The starting design is a helical minibinder of 88 residues, set against a ubiquitin-like domain-containing protein from Blastocystis. The target sequence may represent just one domain of that protein.

Target: MHITAKYFDNVYEFDVEPSDWLLSLKKKISAVTHLATDEVQIMIGDKILHLEKKLSYYGIEEGTELYVFKKKTV

Starting design: SNHLSSAHASLPERQAGMNVMQDKIDRLLATIEREGDVDGREAGRREVARFAKENGMSPSELKLGNLIFNAKFKIVEAKILARRAAAQ

Predicted starting complex, target first:
Amino acid sequence: MHITAKYFDNVYEFDVEPSDWLLSLKKKISAVTHLATDEVQIMIGDKILHLEKKLSYYGIEEGTELYVFKKKTV
Amino acid sequence: SNHLSSAHASLPERQAGMNVMQDKIDRLLATIEREGDVDGREAGRREVARFAKENGMSPSELKLGNLIFNAKFKIVEAKILARRAAAQ
């Protein structure tokens, strides 16, 4: 299934499966945004996604639009 | 270097601004949680909007700030309600 993730004004596209882990998607986003994997935070609507869940847990489907932000650091 | 208005801020500057927004959100939510203010969502959202305006944040940055605030407020609201139930 085809989904998008938006990081500021940049939109990135991914081909994923419902059985994929959020950690796997997080790593893909890390690669394209150049954020460290532990700095990547993913949202669907106003829900922050946890890395130890499958995409299907959050109802991610064809055409789902995700938001990305960098976890603030000290 | 960024010599233009805040509408053309560099990615590092925008990220620094979003870091400060996240800190503001955390402080708002800490107060809401401490005071048990289950009705504080709208007032908190107004503070996020005011902060974004004061710091020249873009509409997309404000949208993200709102999403983060909403997500974290739901968690704080659940904690307040659980605390009230435990005090029964």

The binder rests its first and third helices on the target's strands and neighboring loops. Helix 1 runs from the target's Y7, F8 and D9 to its K70 and K72. Helix 3 covers the target's M43, I48, Y67 and F69, largely with hydrophobic side chains, and also reaches its F8 and D46. Every structure and effect described here comes from computational prediction, and no binding has been measured. Each candidate is built from the best design so far and compared with it, and replacements always refer to binder positions.

The first candidate is R14Q+E61Q. Both original residues lie against the target's F8, and R14 also forms a salt bridge with the target's D9. The pair is predicted to be neutral and is not kept. Both glutamines still touch F8, and although the salt bridge disappears, the binder's S60 gains a hydrogen bond to D9. That exchange may explain why little changes.

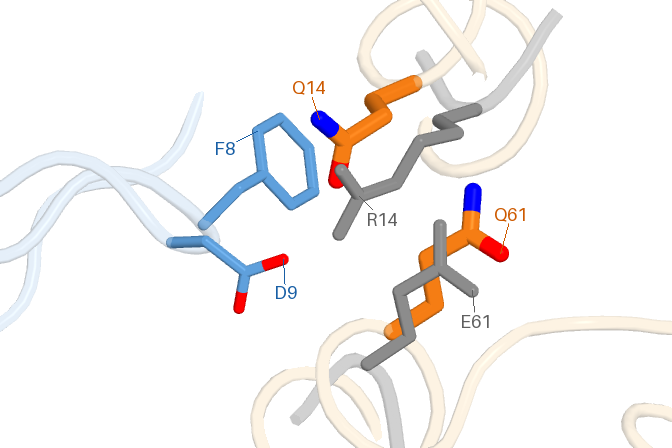
R14Q+E61Q beside the target's F8 and D9, with old side chains in gray, new ones in orange and target residues in blue. Here and below, any dashes link polar atoms that lie close in one sampled model; the text counts only contacts that most of the models share.

K63R+I68F alters helix 3, where K63 lies along the target's Y67 and hydrogen bonds to it, while I68 meets the target's F69. This candidate is predicted to destabilize the complex. It has no reliable placement on the target, so its contacts cannot be read. Both new side chains are bulkier and might crowd the strand surface, but either could be responsible.

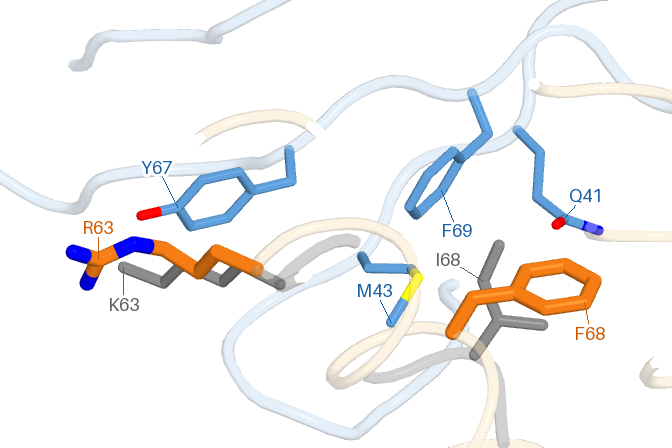
K63R+I68F with the target's Q41, M43, Y67 and F69.

A71E replaces a small side chain that sits against the target's I48. The result is a predicted loss, with the binder's position left uncertain. Glutamate probably suits this spot poorly because it brings extra bulk and a charge to a hydrophobic contact, not far from the target's acidic D46.

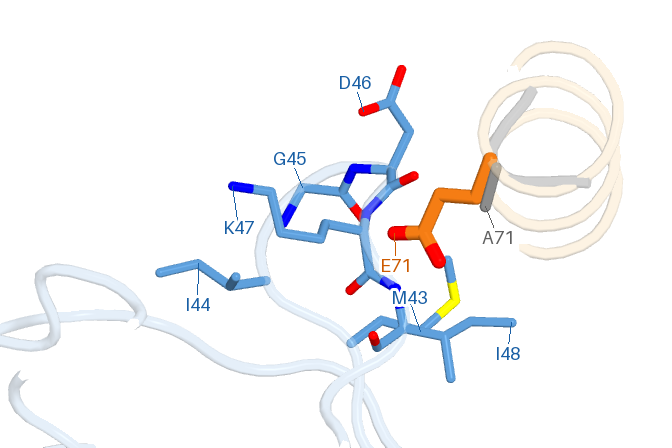
A71E laid onto the earlier design's pose, near the target's M43, D46, K47 and I48.

In L11D+D23E, the leucine being replaced touches the target's F8, and the aspartate rests against the target's K72 in a salt bridge. Together the replacements are predicted to be deleterious, and no dependable arrangement emerges. D23E preserves the charge, whereas L11D puts a carboxylate beside an aromatic ring, making it the likelier cause, though the two are not tested apart.

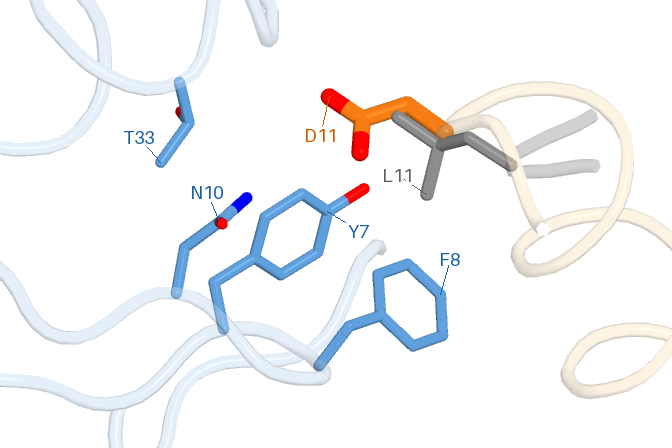
L11D with the target's Y7, F8, N10 and T33.

Q22P+D23S changes adjacent residues in helix 1. Q22 contacts the target's F69 and K72 and hydrogen bonds to the backbone of its K70, while D23 pairs with that same K72. A loss is predicted, and the docking becomes unclear. Proline lacks the amide hydrogen that a helix needs, and serine cannot make a salt bridge, so both may contribute.

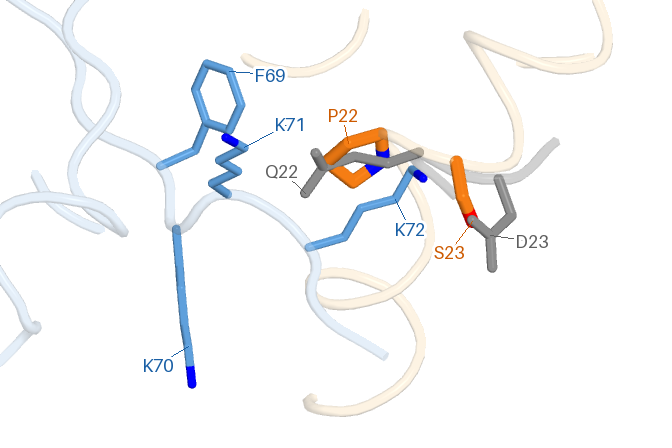
Q22P+D23S laid onto the earlier design's pose, beside the target's F69, K70, K71 and K72.

G17A+Q22M combines a replacement at a glycine that has no consistent target contact with another at Q22, the neighbor of the target's F69, K70 and K72. It is predicted to stabilize the complex and becomes the best design so far. M22 gives up the backbone hydrogen bond but stays against F69 and K72, and A17 remains out of contact. Methionine may fit well between an aromatic ring and the hydrocarbon part of a lysine, while alanine favors a helix more than glycine does. The gain belongs to the pair.

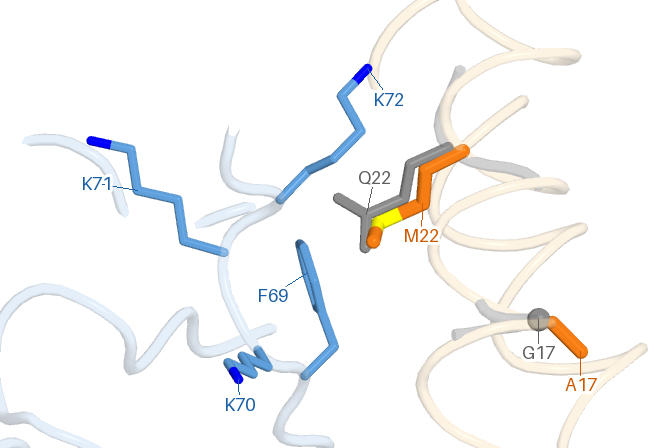
G17A+Q22M with the target's F69, K70, K71 and K72.

Next comes H8G+E61Q. The binder's H8 is in a loop with no lasting hold on the target, and E61 leans on the target's F8. The pair is predicted to be deleterious and is dropped. G8 makes no regular contact either, Q61 only grazes F8, and the binder's M18 now touches that ring. Since E61Q also appears in the earlier neutral pair, a more flexible loop may be involved, but the contacts do not settle the cause.

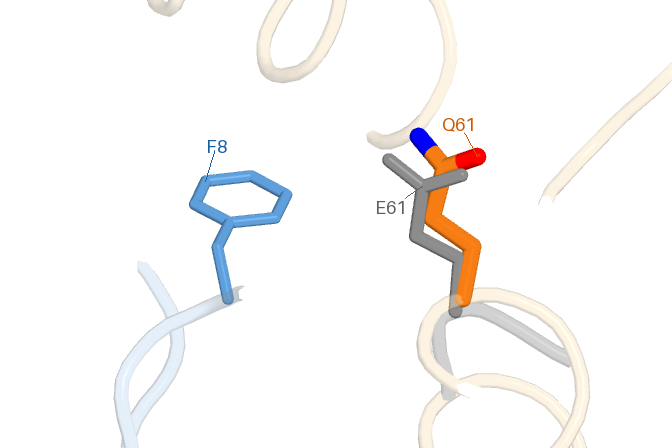
E61Q next to the target's F8.

Q15E swaps an amide for a carboxylate at a position that, in the best design so far, touches the target's F8 and K70. This brings a large predicted gain, and the replacement is carried forward. E15 forms a salt bridge with K70, hydrogen bonds to the target's Y7, and lies against both Y7 and F8. Further along the helix, the binder's N19 gains a hydrogen bond to the backbone of the target's T73. Because glutamate and glutamine are nearly the same shape, the likely source of the gain is the negative charge, placed where a lysine and a tyrosine can both engage it.

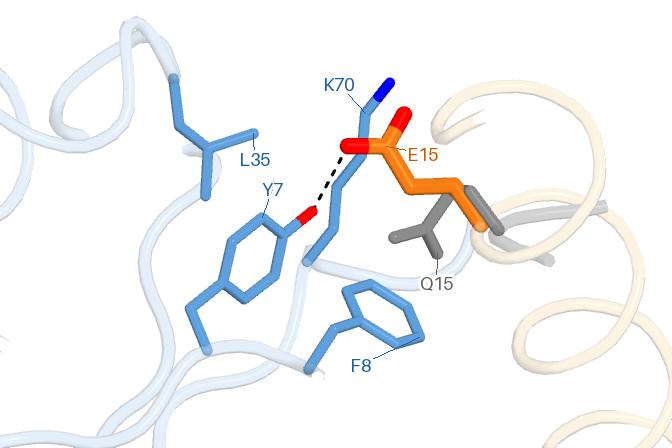
Q15E among the target's Y7, F8, L35 and K70.

L11I+G65A involves L11, which now touches the target's Y7 and F8, and G65, a helix 3 residue without a persistent partner on the target. The combination is predicted to be beneficial and is adopted as the best design so far. I11 contacts only F8, A65 makes no steady contact, and the binder's K72 comes to rest on the target's I48. Isoleucine keeps position 11 hydrophobic and alanine may stiffen helix 3, but their contributions cannot be separated.

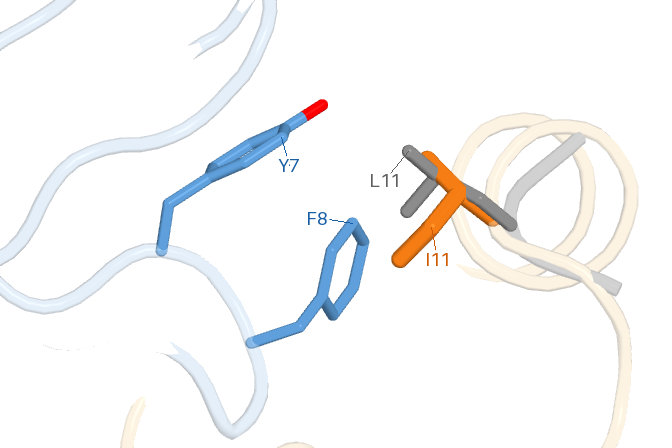
L11I with the target's Y7 and F8.

L67V shortens a binder leucine that spans the target's M43, D46 and Y67. It is predicted to destabilize the complex greatly, and the binder no longer has a well-defined position. Valine branches right beside the backbone, so it probably cannot fill the space as leucine does, and it is also less favorable in a helix.

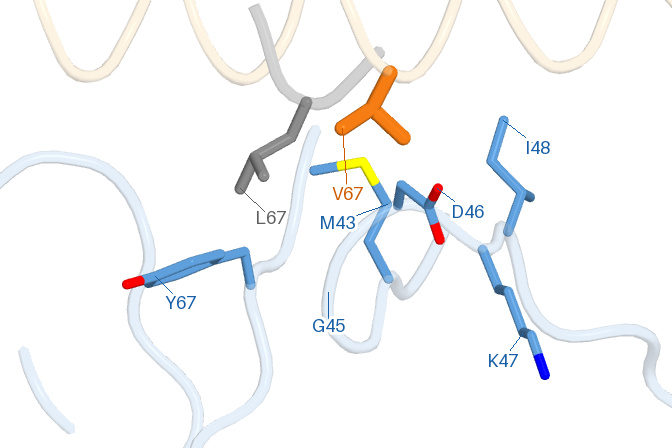
L67V near the target's M43, G45, D46, I48 and Y67.

With E61Y+L64K, the residues replaced are E61, against the target's F8, and L64, against its F69. The predicted loss is large, and there is no trustworthy pose to inspect. Lysine would bring a charge onto a hydrophobic patch, and tyrosine might crowd F8. Either effect, or both, could account for the result.

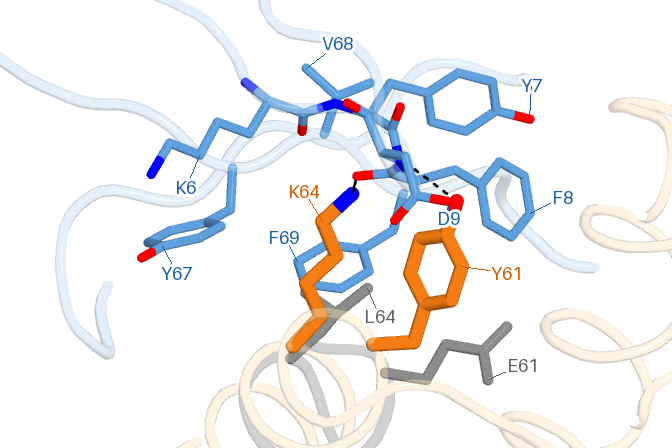
E61Y+L64K with the target's Y7, F8, D9, Y67 and F69.

R14P+E61D changes two residues that touch the target's F8, of which R14 also pairs with the target's D9. This is predicted to be strongly deleterious, leaving the arrangement of the chains unresolved. Losing the salt bridge is tolerated in R14Q+E61Q, so more plausible causes here are proline distorting helix 1 or the shorter aspartate failing to reach F8.

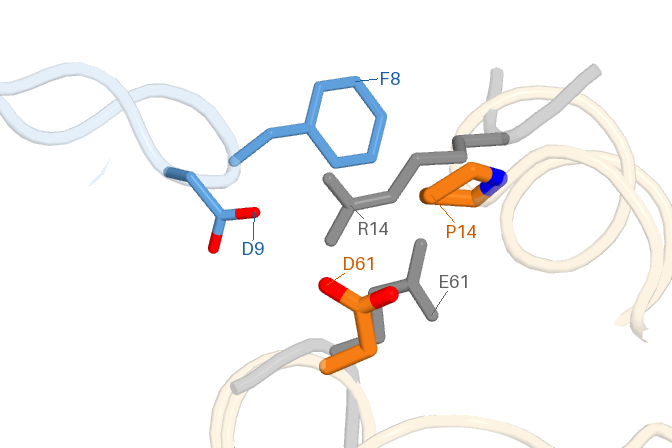
R14P+E61D beside the target's F8 and D9.

L64E changes only the leucine that lies on the target's F69. A large loss is predicted, without a credible binding geometry. Covering a carboxylate with a nonpolar surface costs it its water and offers nothing in return. Taken with the candidate containing L64K, this suggests that the position needs a hydrophobic side chain and tolerates neither charge.

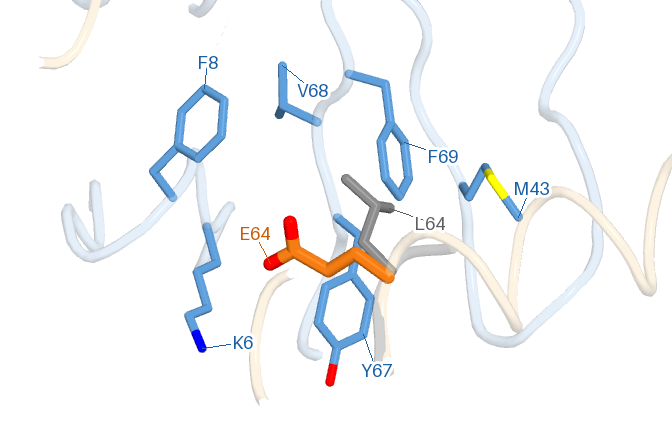
L64E with the target's K6, F8, M43, Y67 and F69.

E15K reverses the charge of the residue that touches the target's Y7, F8 and K70, hydrogen bonding to the tyrosine and pairing with the lysine. The reversal is predicted to destabilize the complex severely, and the binder cannot be placed with confidence. A lysine here would probably be repelled by K70, turning an attraction into a penalty.

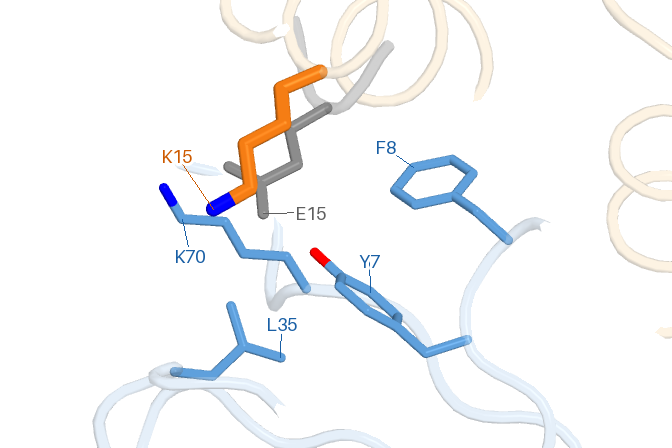
E15K laid onto the earlier design's pose, among the target's Y7, F8, L35 and K70.

E15W puts a large aromatic side chain in place of the same glutamate, the partner of the target's Y7, F8 and K70. The outcome is a large predicted loss. Yet W15 still hydrogen bonds to Y7, touches all of those residues and reaches the target's F69, while the binder's I11 picks up Y7. The salt bridge is what goes missing, which suggests that broader packing cannot substitute for the charge pair.

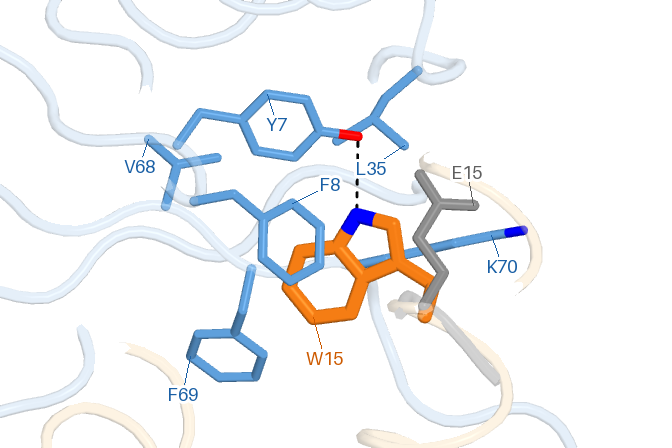
E15W with the target's Y7, F8, L35, F69 and K70.

L67I exchanges the leucine on the target's M43, D46 and Y67 for its isomer. It is predicted to be highly deleterious and yields no settled pose. Size and hydrophobicity are essentially unchanged, so shape is the likely issue. Isoleucine, like valine, branches next to the backbone, whereas leucine carries its fork further out toward the target.

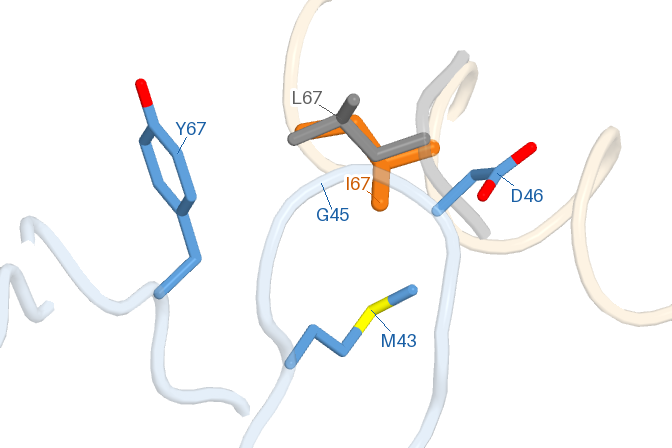
L67I near the target's M43, G45, D46 and Y67.

R14Q+E15Q neutralizes R14, which touches the target's F8 and pairs with its D9, and E15, which engages its Y7, F8 and K70. The predicted loss is large. Both glutamines keep touching F8, and Q15 still meets K70, but the salt bridges and the hydrogen bond to Y7 are gone. The binder's N19 lets go of the target's K72 and T73, and the binder's I68 leaves the target's M43. New contacts from the binder's I11 to Y7 and M18 to F8 apparently do not compensate. E15Q is the likelier cause, since it undoes an earlier gain, whereas R14Q has appeared in a neutral pair.

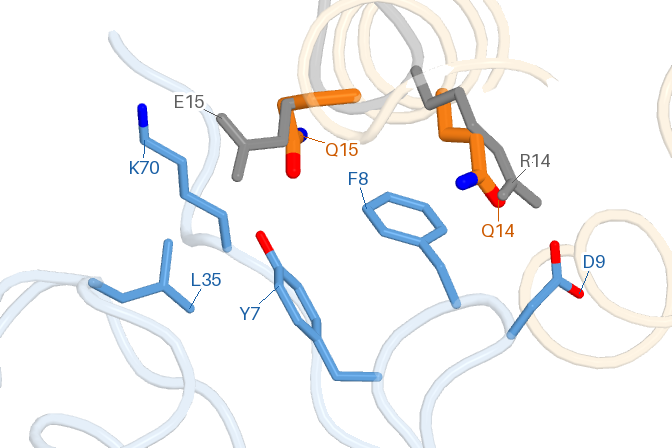
R14Q+E15Q with the target's Y7, F8, D9, L35 and K70.

I68V+K74E trims I68, which lies on the target's M43 and F69, and reverses the charge of K74, which pairs with the target's D46. It is predicted to destabilize the complex substantially. V68 keeps both neighbors, but E74 now places a negative charge close to D46. In helix 1, N19 loses its hydrogen bond to the target's T73, and both M22 and D26 lose the target's K72. Repulsion that shifts the whole binder is a reasonable explanation, though the smaller valine may contribute.

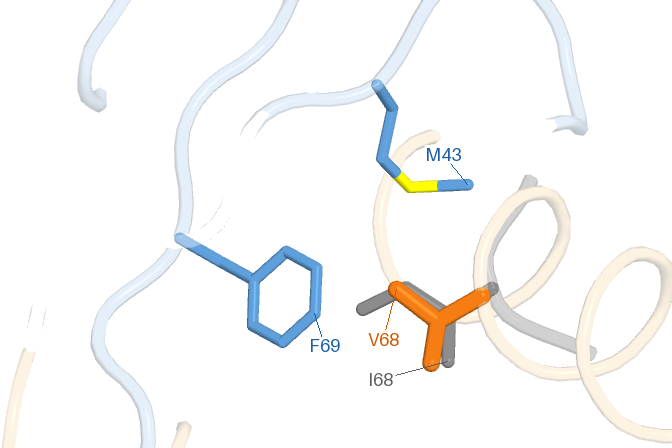
I68V beside the target's M43 and F69.

The best design overall carries L11I+Q15E+G17A+Q22M+G65A. It has a confidently modelled interface and represents a large predicted gain over the start.

Final design: SNHLSSAHASIPEREAAMNVMMDKIDRLLATIEREGDVDGREAGRREVARFAKENGMSPSELKLANLIFNAKFKIVEAKILARRAAAQ

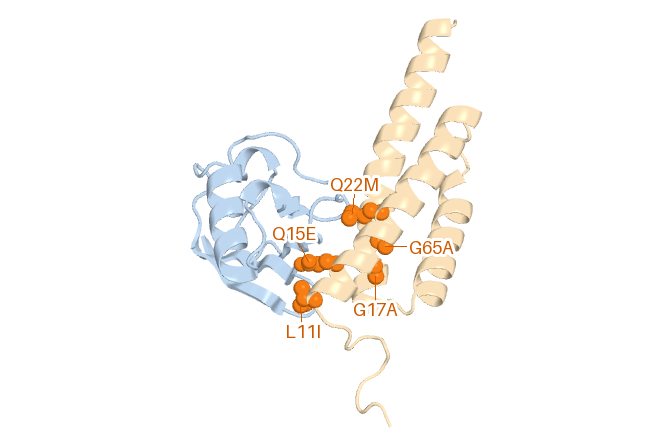
The whole final complex, with the target in pale blue, the binder in pale orange and side chains that differ from the start as orange spheres.

Against this target, the predictions favor a closely fitted hydrophobic center with complementary charges around it. In binder helix 3, that means leucine at 64 on the target's F69, leucine at 67 across its M43, D46 and Y67, isoleucine at 68 on its M43 and F69, and a small alanine at 71 against its I48. In helix 1, the clearest preference is glutamate at 15, engaging the target's K70 and Y7.

With less certainty, because the evidence comes from paired replacements, the predictions also favor hydrophobic side chains at binder positions 11 and 22, lysine at 74 opposite the target's D46, and alanine in place of the helical glycines at 17 and 65. The binder's D23 and D26 remain paired with the target's K72, and its K63 with the target's Y67, while the salt bridge from its R14 to the target's D9 appears more dispensable. The features to avoid, on these predictions, are charge at 64, glutamate at 71, branching next to the backbone at 67, loss of the negative charge at 15, and probably proline within helix 1 or an acidic residue at 74.